# Side-chain replacements in a nanobody against tubulin-specific chaperone A

The target was tubulin-specific chaperone A from Oomycota, a member of a family that assists β-tubulin folding. The site considered here was a helical surface mixing aliphatic, polar and charged side chains.

Target sequence: MTERQFKIKVGTLRRVKKDLEYYAKEHQTQQAKIDKMRADGKDDYDIRKQEEVLVETETMLPDCQTRLKEAATDVSNFIDAHKDEVEPLESFKEAQELLAAIQ

Starting nanobody (VHH) sequence: EVQLVESGGGLVQPGGSLTLSCAASGFTVSSVSMAWYRQAPGKKRELVAGIYSFGIPYYMDSVKGRFTISRDNAKNSVYLQMNSLRAEDTAVYYCATRRSSDSFGLRVDALDLWGQGTLVTVSS

Structure prediction before any mutation:
């Protein structure tokens, strides 16, 4: 029961982190495209169209960030409350890696 | 009173390394996205690297694998480790952020707080 609950919480954290990485990567790609267009002296209208796409991606980042913080807190709290039970589990190592990468 | 102060610039040989520092005051670096921009003579500022408030880095293609952005929350600072430096990396480097809590972008028009810059010269 504790092991199953822990695996679910770690799985949730893993998925949310992947979602955030996906939107962050999309944002990075869009940002780089805009910066290159400005450097190349491209038309302002075309740049503004690309900025609209970037802004749409930006609306997804706050939600993903909130979900990530919540999932990370949930895993961290569960470890603190059930340390002896979760430390020997294989998913504990993944949990530590995920939590460290978020810092 | 909010500010960003860059340091660590200097003269370095091609292939060399340099670490830039950006010390923040008046706000917490982990609460915002932070960016390094650079401006070479006669060119517009360009985004070099950034770190989102949630810790994921961004790098422009020409510096990937050579530069590493990091932050130290205890010192309230952001760093840019620059390795394998090339002549085209010569520029004034600026640390920048947007202080608004809704800022997740690294766009130059989204950034409202800039440091004074630190000069990096890569020369034989």
């Amino acid at each position: 029961m504790t092991e199953r609950q822990f695996k679910i919480k770690v799985g949730t954290l893993r998925r949310v982190k992947k979602d955030l990485e996906y939107y962050a990567k999309e944002h990075q790609t869009q940002q780089a495209k805009i910066d290159k267009m400005r450097a190349d002296g491209k038309d302002d209208y075309d740049i503004r169209k690309q900025e609209e796409v970037l802004v749409e991606t930006e609306t997804m980042l706050p939600d993903c960030q909130t979900r990530l913080k919540e999932a990370a807190t949930d895993v961290s709290n569960f470890i603190d409350a059930h340390k002896d039970e979760v430390e020997p589990l294989e998913s504990f190592k993944e949990a530590q890696e995920l939590l460290a990468a978020i810092q | 009173e909010v500010q960003l102060v860059e340091s660590g610039g200097g003269l370095v040989q091609p292939g060399g390394s340099l670490t830039l520092s950006c010390a923040a005051s008046g706000f917490t670096v982990s609460s915002v996205s932070m960016a390094w921009y650079r401006q070479a003579p006669g060119k517009k500022r360009e985004l070099v690297a950034g770190i989102y408030s949630f810790g994921i880095p961004y790098y422009m293609d020409s510096v990937k694998g050579r530069f590493t952005i990091s932050r130290d929350n205890a010192k309230n600072s952001v760093y840019l480790q620059m390795n394998s430096l090339r002549a085209e990396d010569t520029a004034v480097y600026y640390c920048a952020t947007r202080r608004s809590s809704d800022s997740f972008g690294l766009r130059v028009d989204a950034l409202d707080l800039w440091g004074q810059g630190t000069l990096v010269t890569v020369s034989s």

All structures were generated computationally, and effects on binding were predicted from those interfaces, not measured. Numbering is sequential along each chain and follows no antibody scheme. Each mutant was built on the running best and compared with it.

## CDR3 and the neighbouring CDR2

The first mutant, D102L with L106V in the binder's CDR3, was predicted to weaken binding. It exchanged an acid for a hydrophobic side chain and shortened a leucine. Neither it nor the starting design could be placed reliably on the target, so contacts could not explain the difference.

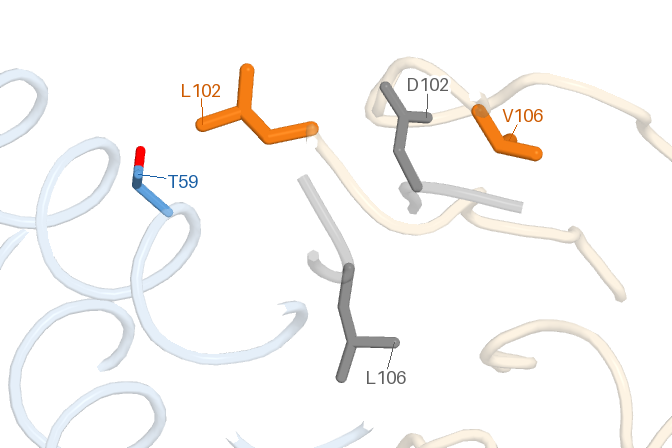
D102L and L106V near target T59, with the old binder laid onto the new pose, old side chains in gray, new ones in orange and target residues in blue. These views use one predicted model apiece and draw its polar contacts as dashes; the text follows the consensus of the predictions, so the two can differ.

L106K with R107N was disfavored by the calculation. Together the replacements moved a positive charge one place along CDR3 and removed a hydrophobic side chain. The binding mode remained uncertain, and the starting design stayed the running best.

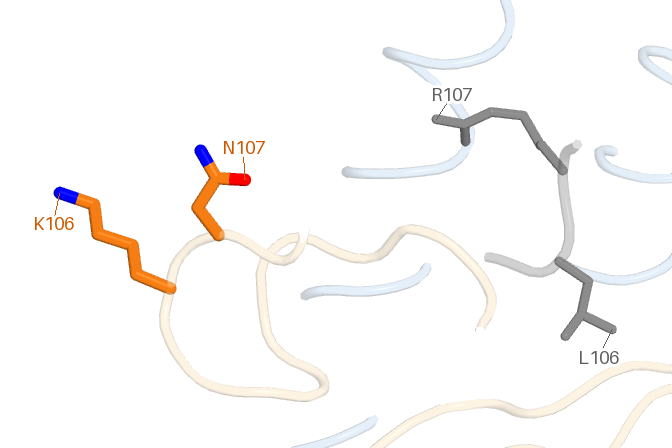
L106K and R107N, with the old binder laid onto the new pose and no target residue near enough to draw.

Pairing F54W in CDR2 with R107S in CDR3 was predicted to impair binding. One replacement enlarged an aromatic ring, and the other reduced a long cation to a small hydroxyl side chain. No dependable pose emerged to show which mattered.

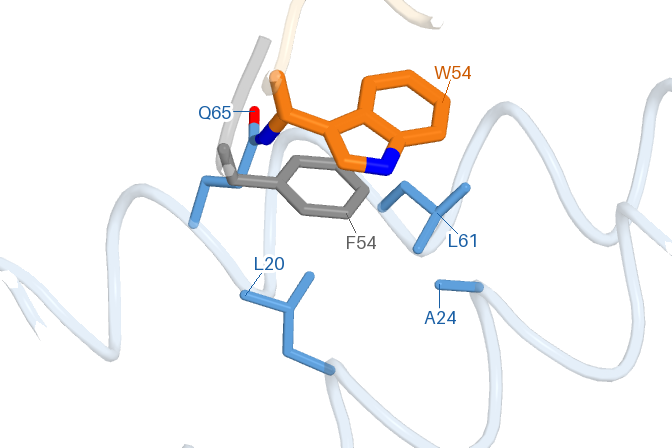
F54W beside target L20, A24, L61 and Q65.

F104Y with R107S underperformed in silico, again without a trustworthy placement. This mutant shared R107S with the previous one, which made serine a plausible liability, although it was never tested alone.

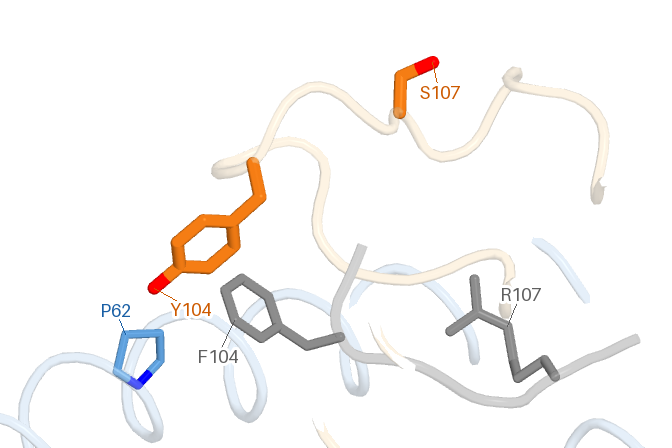
F104Y and R107S near target P62, with the old binder superposed on the new pose.

With G105R and R107Y, the modelled interface improved greatly, and a credible pose appeared where there had been none. Binder R105 lay against target L54 and E58 and formed a salt bridge with E58. Binder Y107 nestled among target Q31, I34, E51 and L54, hydrogen bonding to E51 through its side chain and to Q31 through its backbone.

Both residues combine a broad packing surface with a polar tip, which probably suited a patch of aliphatic residues bordered by glutamates. Losing glycine may also have restrained the loop. The credit could not be divided, and both replacements entered the running best.

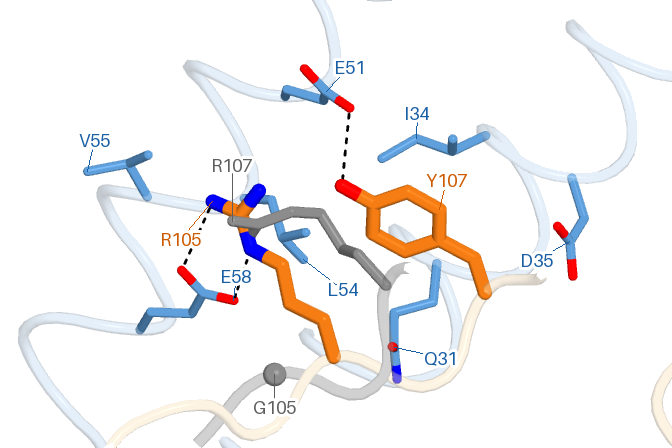
G105R and R107Y among target Q31, I34, D35, E51, L54, V55 and E58.

## The two ends of the site

V108L with D109N left predicted binding essentially unchanged. Binder residue 108 kept its hydrogen bond to target D35, a backbone interaction that either valine or leucine can supply. Binder N109 still rested against target R38 but lacked the salt bridge made by D109, and binder Y107 lost contact with target L54. The charge pair therefore seemed dispensable, unless the leucine compensated for it. Neither replacement was kept.

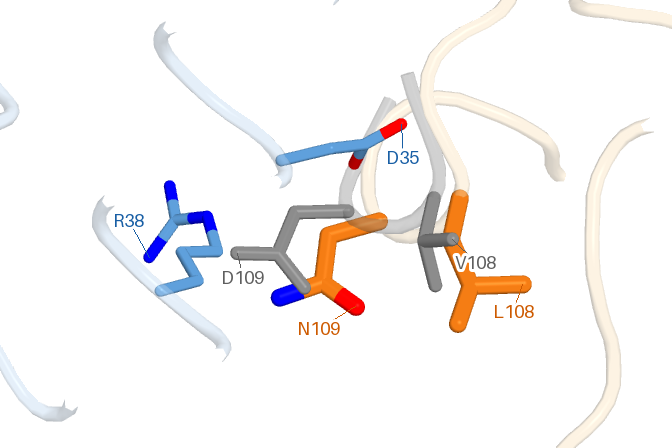
V108L and D109N beside target D35 and R38.

I56F in CDR2 with L106Y in CDR3 was predicted to weaken binding sharply. Binder I56 had fitted against target L20, E21 and A24, while the backbone of binder L106 had hydrogen bonded to target Q31. The mutant could no longer be positioned with confidence. An aromatic ring may have been too bulky at either place.

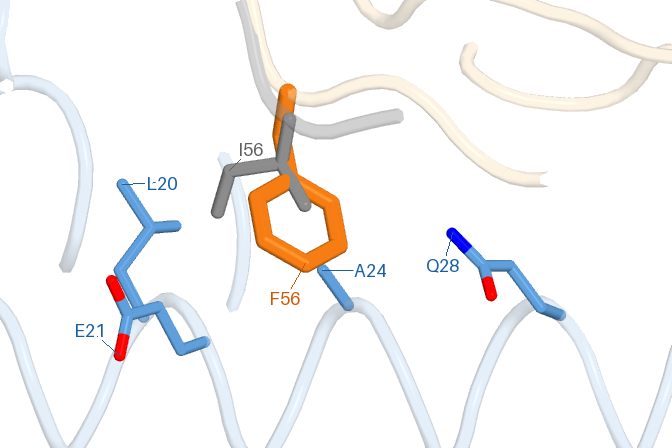
I56F with target L20, E21, A24 and Q28.

## Around target E58, L61 and Q65

The calculation favored S101P with F104Y. Binder residue 101 made no persistent target contact as either serine or proline. Binder F104 had leaned on target L61 and P62, and tyrosine preserved that packing while also reaching target E58.

A hydroxyl-bearing ring plausibly suited this boundary between hydrophobic and acidic surface, although no new hydrogen bond was seen. Proline may instead, or also, have helped by stiffening CDR3. Both replacements joined G105R and R107Y in the running best.

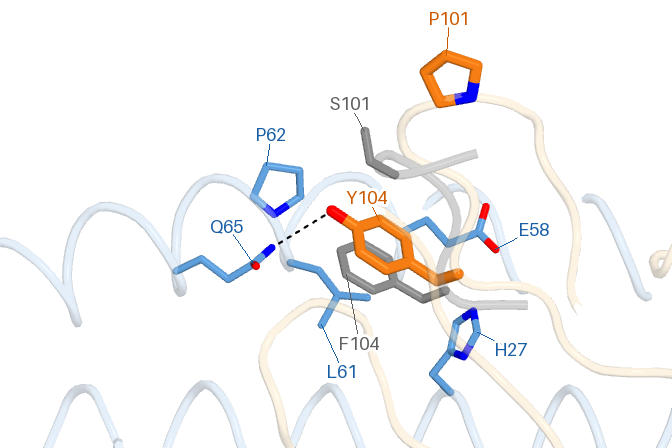
S101P and F104Y with target H27, E58, L61, P62 and Q65.

D102L combined with the reversion Y104F was strongly disfavored by the calculation. Binder D102 had held no lasting target contact, whereas binder Y104 had covered target E58, L61 and P62. The mutant had no reliable pose. Since phenylalanine had supported one earlier, the missing hydroxyl seemed an incomplete explanation, and D102 may have mattered to loop shape or solvation.

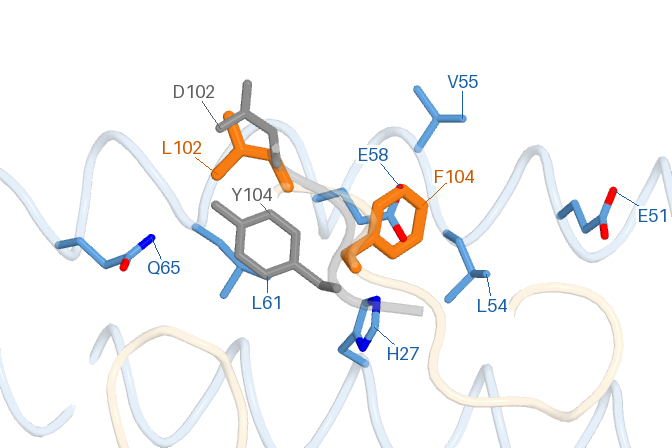
D102L and Y104F laid onto the earlier design's pose, near target residues including E51, L54, E58 and L61.

The modelled interface deteriorated severely with R105G and L106F, and the placement became uncertain. Glycine removed the side chain that had met target L54 and paired with target E58, and probably loosened the loop. Phenylalanine could in principle have kept the backbone bond from binder 106 to target Q31, but its bulk may have interfered. Binder Y107 was not enough to hold the pose in this setting.

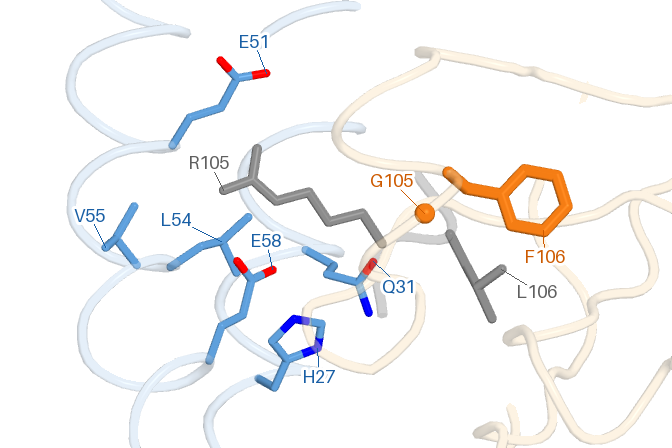
R105G and L106F laid onto the earlier design's pose, with target H27, Q31, E51, L54, V55 and E58.

In CDR2, S53E with F54Y was predicted to impair binding greatly. Binder S53 had only grazed target Q65, while binder F54 had sat against target L20, A24, L61 and Q65. No convincing pose remained. A new carboxylate near an acid-rich surface could have been costly, as could a hydroxyl in the largely nonpolar patch around the ring.

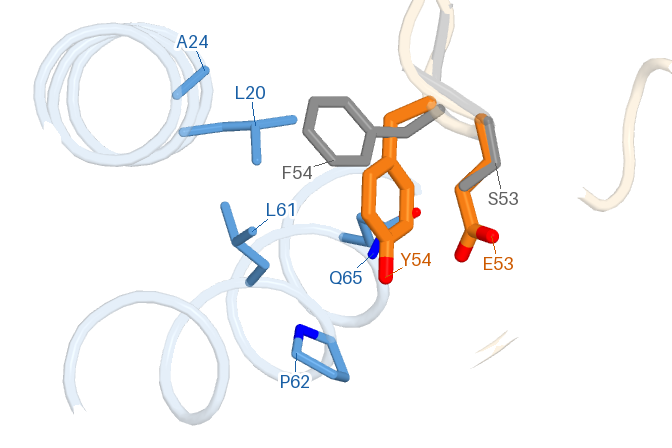
S53E and F54Y laid onto the earlier design's pose, beside target L20, A24, L61, P62 and Q65.

## Around target Q31, E51 and R38

Y104F with Y107T underperformed by a wide margin in silico. Binder Y104 had contacted target E58, L61 and P62, and binder Y107 had spanned from target Q31 and I34 to E51 and L54. Threonine was probably too short to cover that distance, but the mutant's pose was too uncertain to confirm this.

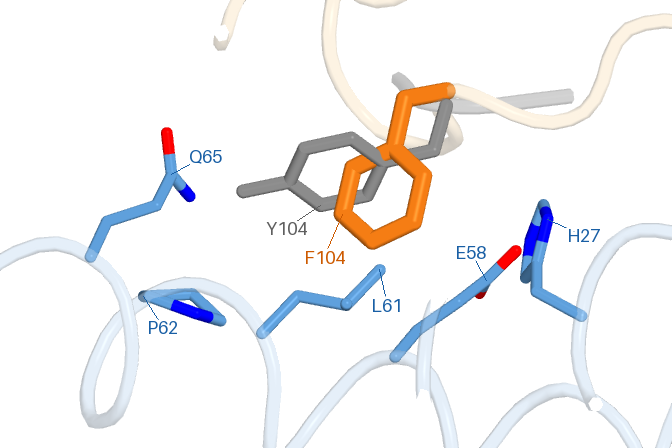
Y104F laid onto the earlier design's pose, with target H27, E58, L61, P62 and Q65.

S31D in CDR1 with Y107T was predicted to weaken binding substantially. Binder residue 31 had no stable target contact before or after. Binder T107 retained the backbone hydrogen bond to target Q31 and touched Q31 and D35, but gave up the packing with target I34, E51 and L54 and the hydrogen bond to E51. Binder Y104 and R105 also stopped packing against target E58. This suggested that the ring at 107 helped seat the neighbouring loop, though the added acid may have contributed to the decline.

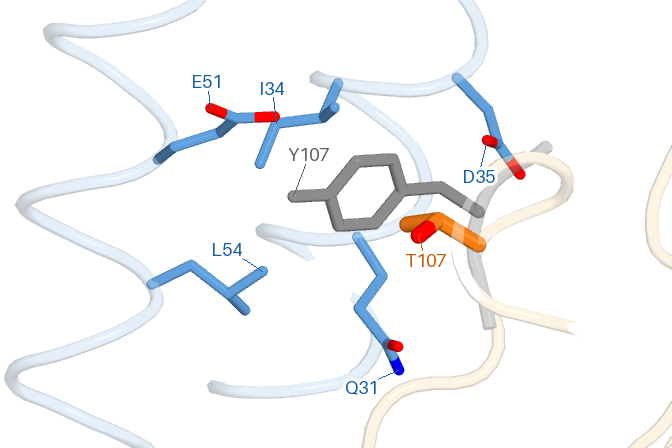
Y107T among target Q31, I34, D35, E51 and L54.

The calculation heavily disfavored Y104I with Y107F, and no dependable binding mode was found. Phenylalanine kept the ring at binder 107 but lacked the hydroxyl that had bonded to target E51. Isoleucine put a branched side chain where a flat ring had met target E58, L61 and P62. Hydrophobicity alone appeared insufficient at one or both positions.

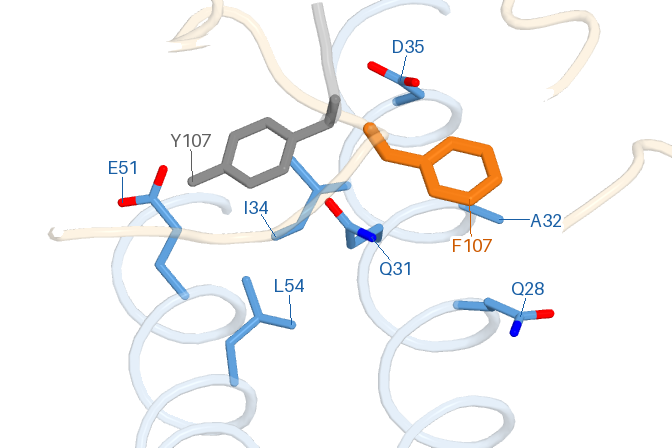
Y107F laid onto the earlier design's pose, near target residues including Q31, I34, E51 and L54.

With S33N in CDR1 and D109E in CDR3, the modelled interface deteriorated markedly. Binder residue 33 made no consistent target contact in either form, and binder E109 preserved both the packing and the salt bridge with target R38. The losses lay elsewhere, as binder F54 parted from target L61 and binder Y104 from target E58. Local contacts did not explain the outcome, though either larger side chain might have shifted the loops.

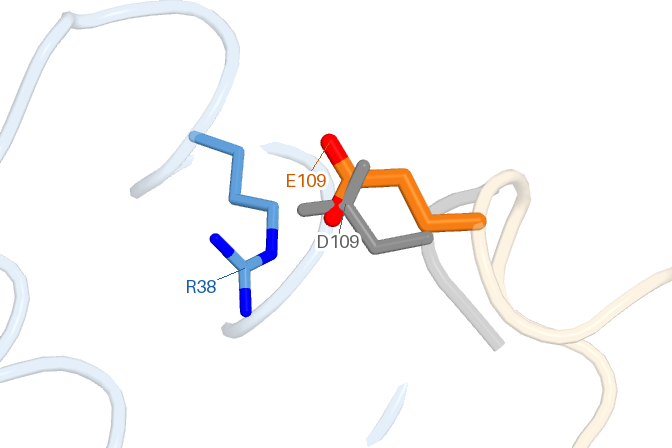
D109E beside target R38.

## From target H27 across to L54 and E58

Y52T in CDR2 with Y107R was predicted to impair binding severely. Binder Y52 had lain along target A24, H27 and Q28, hydrogen bonding to H27 and to the backbone of A24 and Q28. The mutant adopted a different pose, in which T52 touched target H27 and Q31 without those bonds and binder R107 found no steady partner. The two tyrosines had probably helped set the orientation, and arginine did not take over the interaction with target E51 despite its complementary charge.

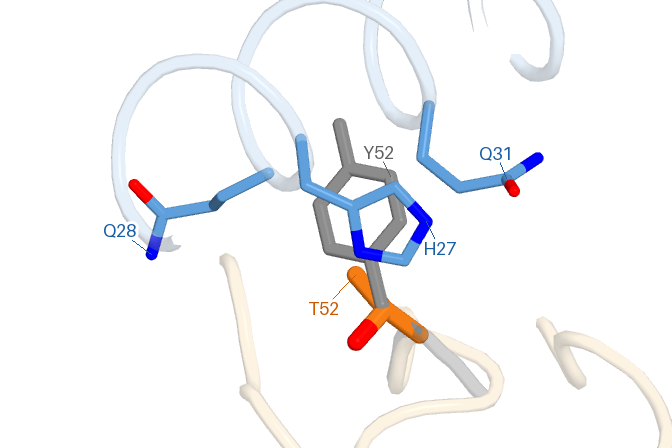
Y52T with target H27, Q28 and Q31, the old binder laid onto the new pose.

R105N with Y107S greatly underperformed the running best in silico. Binder N105 hydrogen bonded to target Q31, in place of arginine's packing with target L54 and E58 and its salt bridge. Binder S107 merely brushed target Q31 and D35, and the backbone bond from binder V108 to target D35 disappeared. Short polar residues apparently could not reach the helix bearing target E51, L54 and E58.

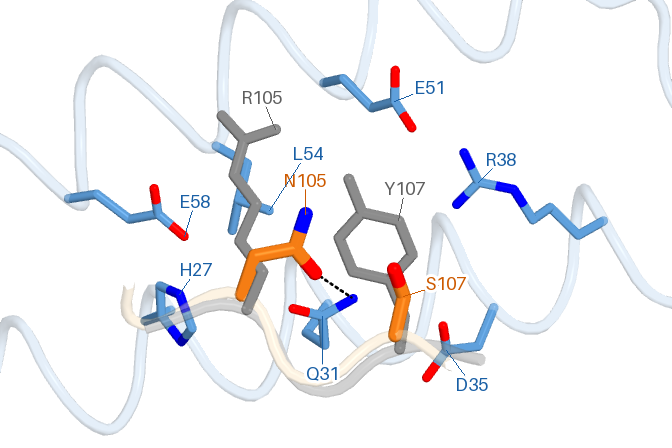
R105N and Y107S with target H27, Q31, D35, R38, E51, L54 and E58.

For Y52M with Y104S, predicted binding weakened drastically and the binder's position became unreliable. Methionine could not reproduce the tyrosine's hydrogen bonds to target A24, H27 and Q28, and serine offered little surface to target L61 and P62. Either loss might have accounted for the result.

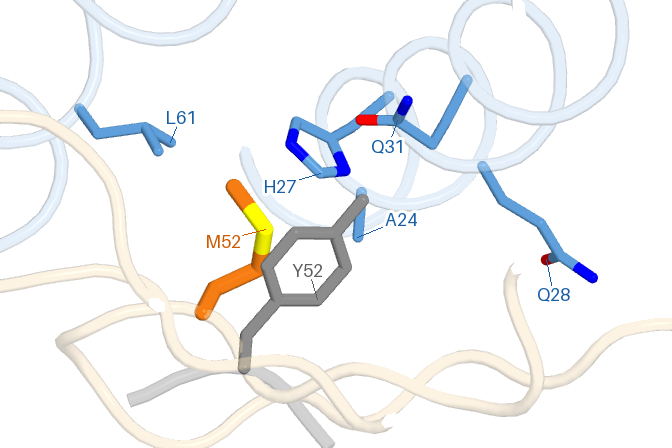
Y52M near target A24, H27, Q28, Q31 and L61.

Y104T with R105L was strongly disfavored by the calculation, leaving no credible pose. Leucine might still have packed against target L54, but could not form arginine's salt bridge with target E58. Threonine removed the ring that had covered target L61 and P62. Lost charge pairing and lost aromatic surface were both plausible causes, and the running best was retained.

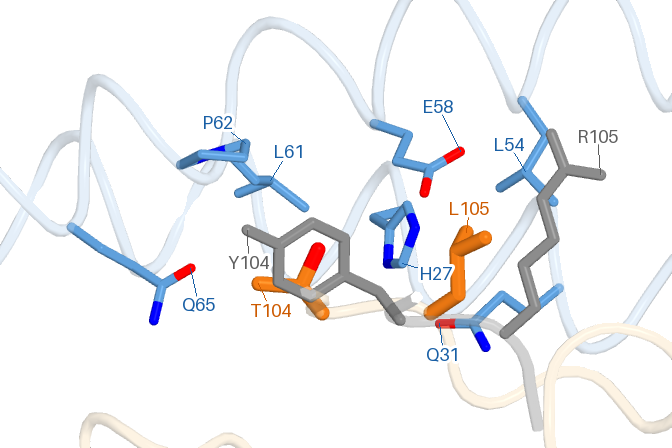
Y104T and R105L with target H27, Q31, L54, E58, L61, P62 and Q65.

## The whole interface

The best design overall carried S101P, F104Y, G105R and R107Y, all in CDR3. It far outperformed the starting nanobody in silico, and its interface was predicted with moderate confidence.

Final sequence: EVQLVESGGGLVQPGGSLTLSCAASGFTVSSVSMAWYRQAPGKKRELVAGIYSFGIPYYMDSVKGRFTISRDNAKNSVYLQMNSLRAEDTAVYYCATRRSPDSYRLYVDALDLWGQGTLVTVSS

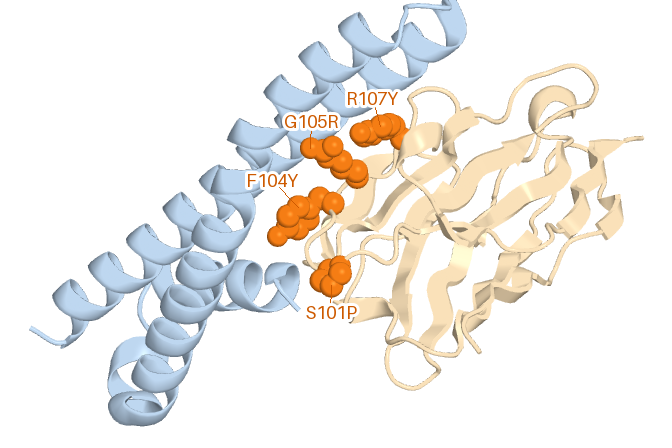
The final complex, with the target in pale blue, the binder in pale orange and side chains that differ from the start as orange spheres.

The predictions favored large CDR3 side chains that combined packing surface with a polar end. These were tyrosine at binder 104 over target E58, L61 and P62, arginine at 105 lying on target L54 and pairing with E58, and tyrosine at 107 spanning target Q31, I34 and L54 while bonding to E51. Proline at binder 101 accompanied them without a steady contact. Binder residues 106 to 108 supplied backbone hydrogen bonds to target Q31 and D35. Binder D109 paired with target R38, although asparagine was tolerated there alongside V108L.

Outside CDR3, the favored design kept a hydrogen-bonding tyrosine at binder 52 against target A24, H27 and Q28, and nonpolar binder F54 and I56 over target L20 and A24. Binder Y58 and framework Y37, neither of which was varied, hydrogen bonded to target Q31 and D35 respectively.

The predictions disfavored mutants that removed the rings at binder 52, 104 or 107, gave up arginine at 105, put aromatics at 56 or 106, replaced F54 or D102, or combined S33N with D109E. Because every replacement came in a pair, these preferences describe combinations more securely than single positions.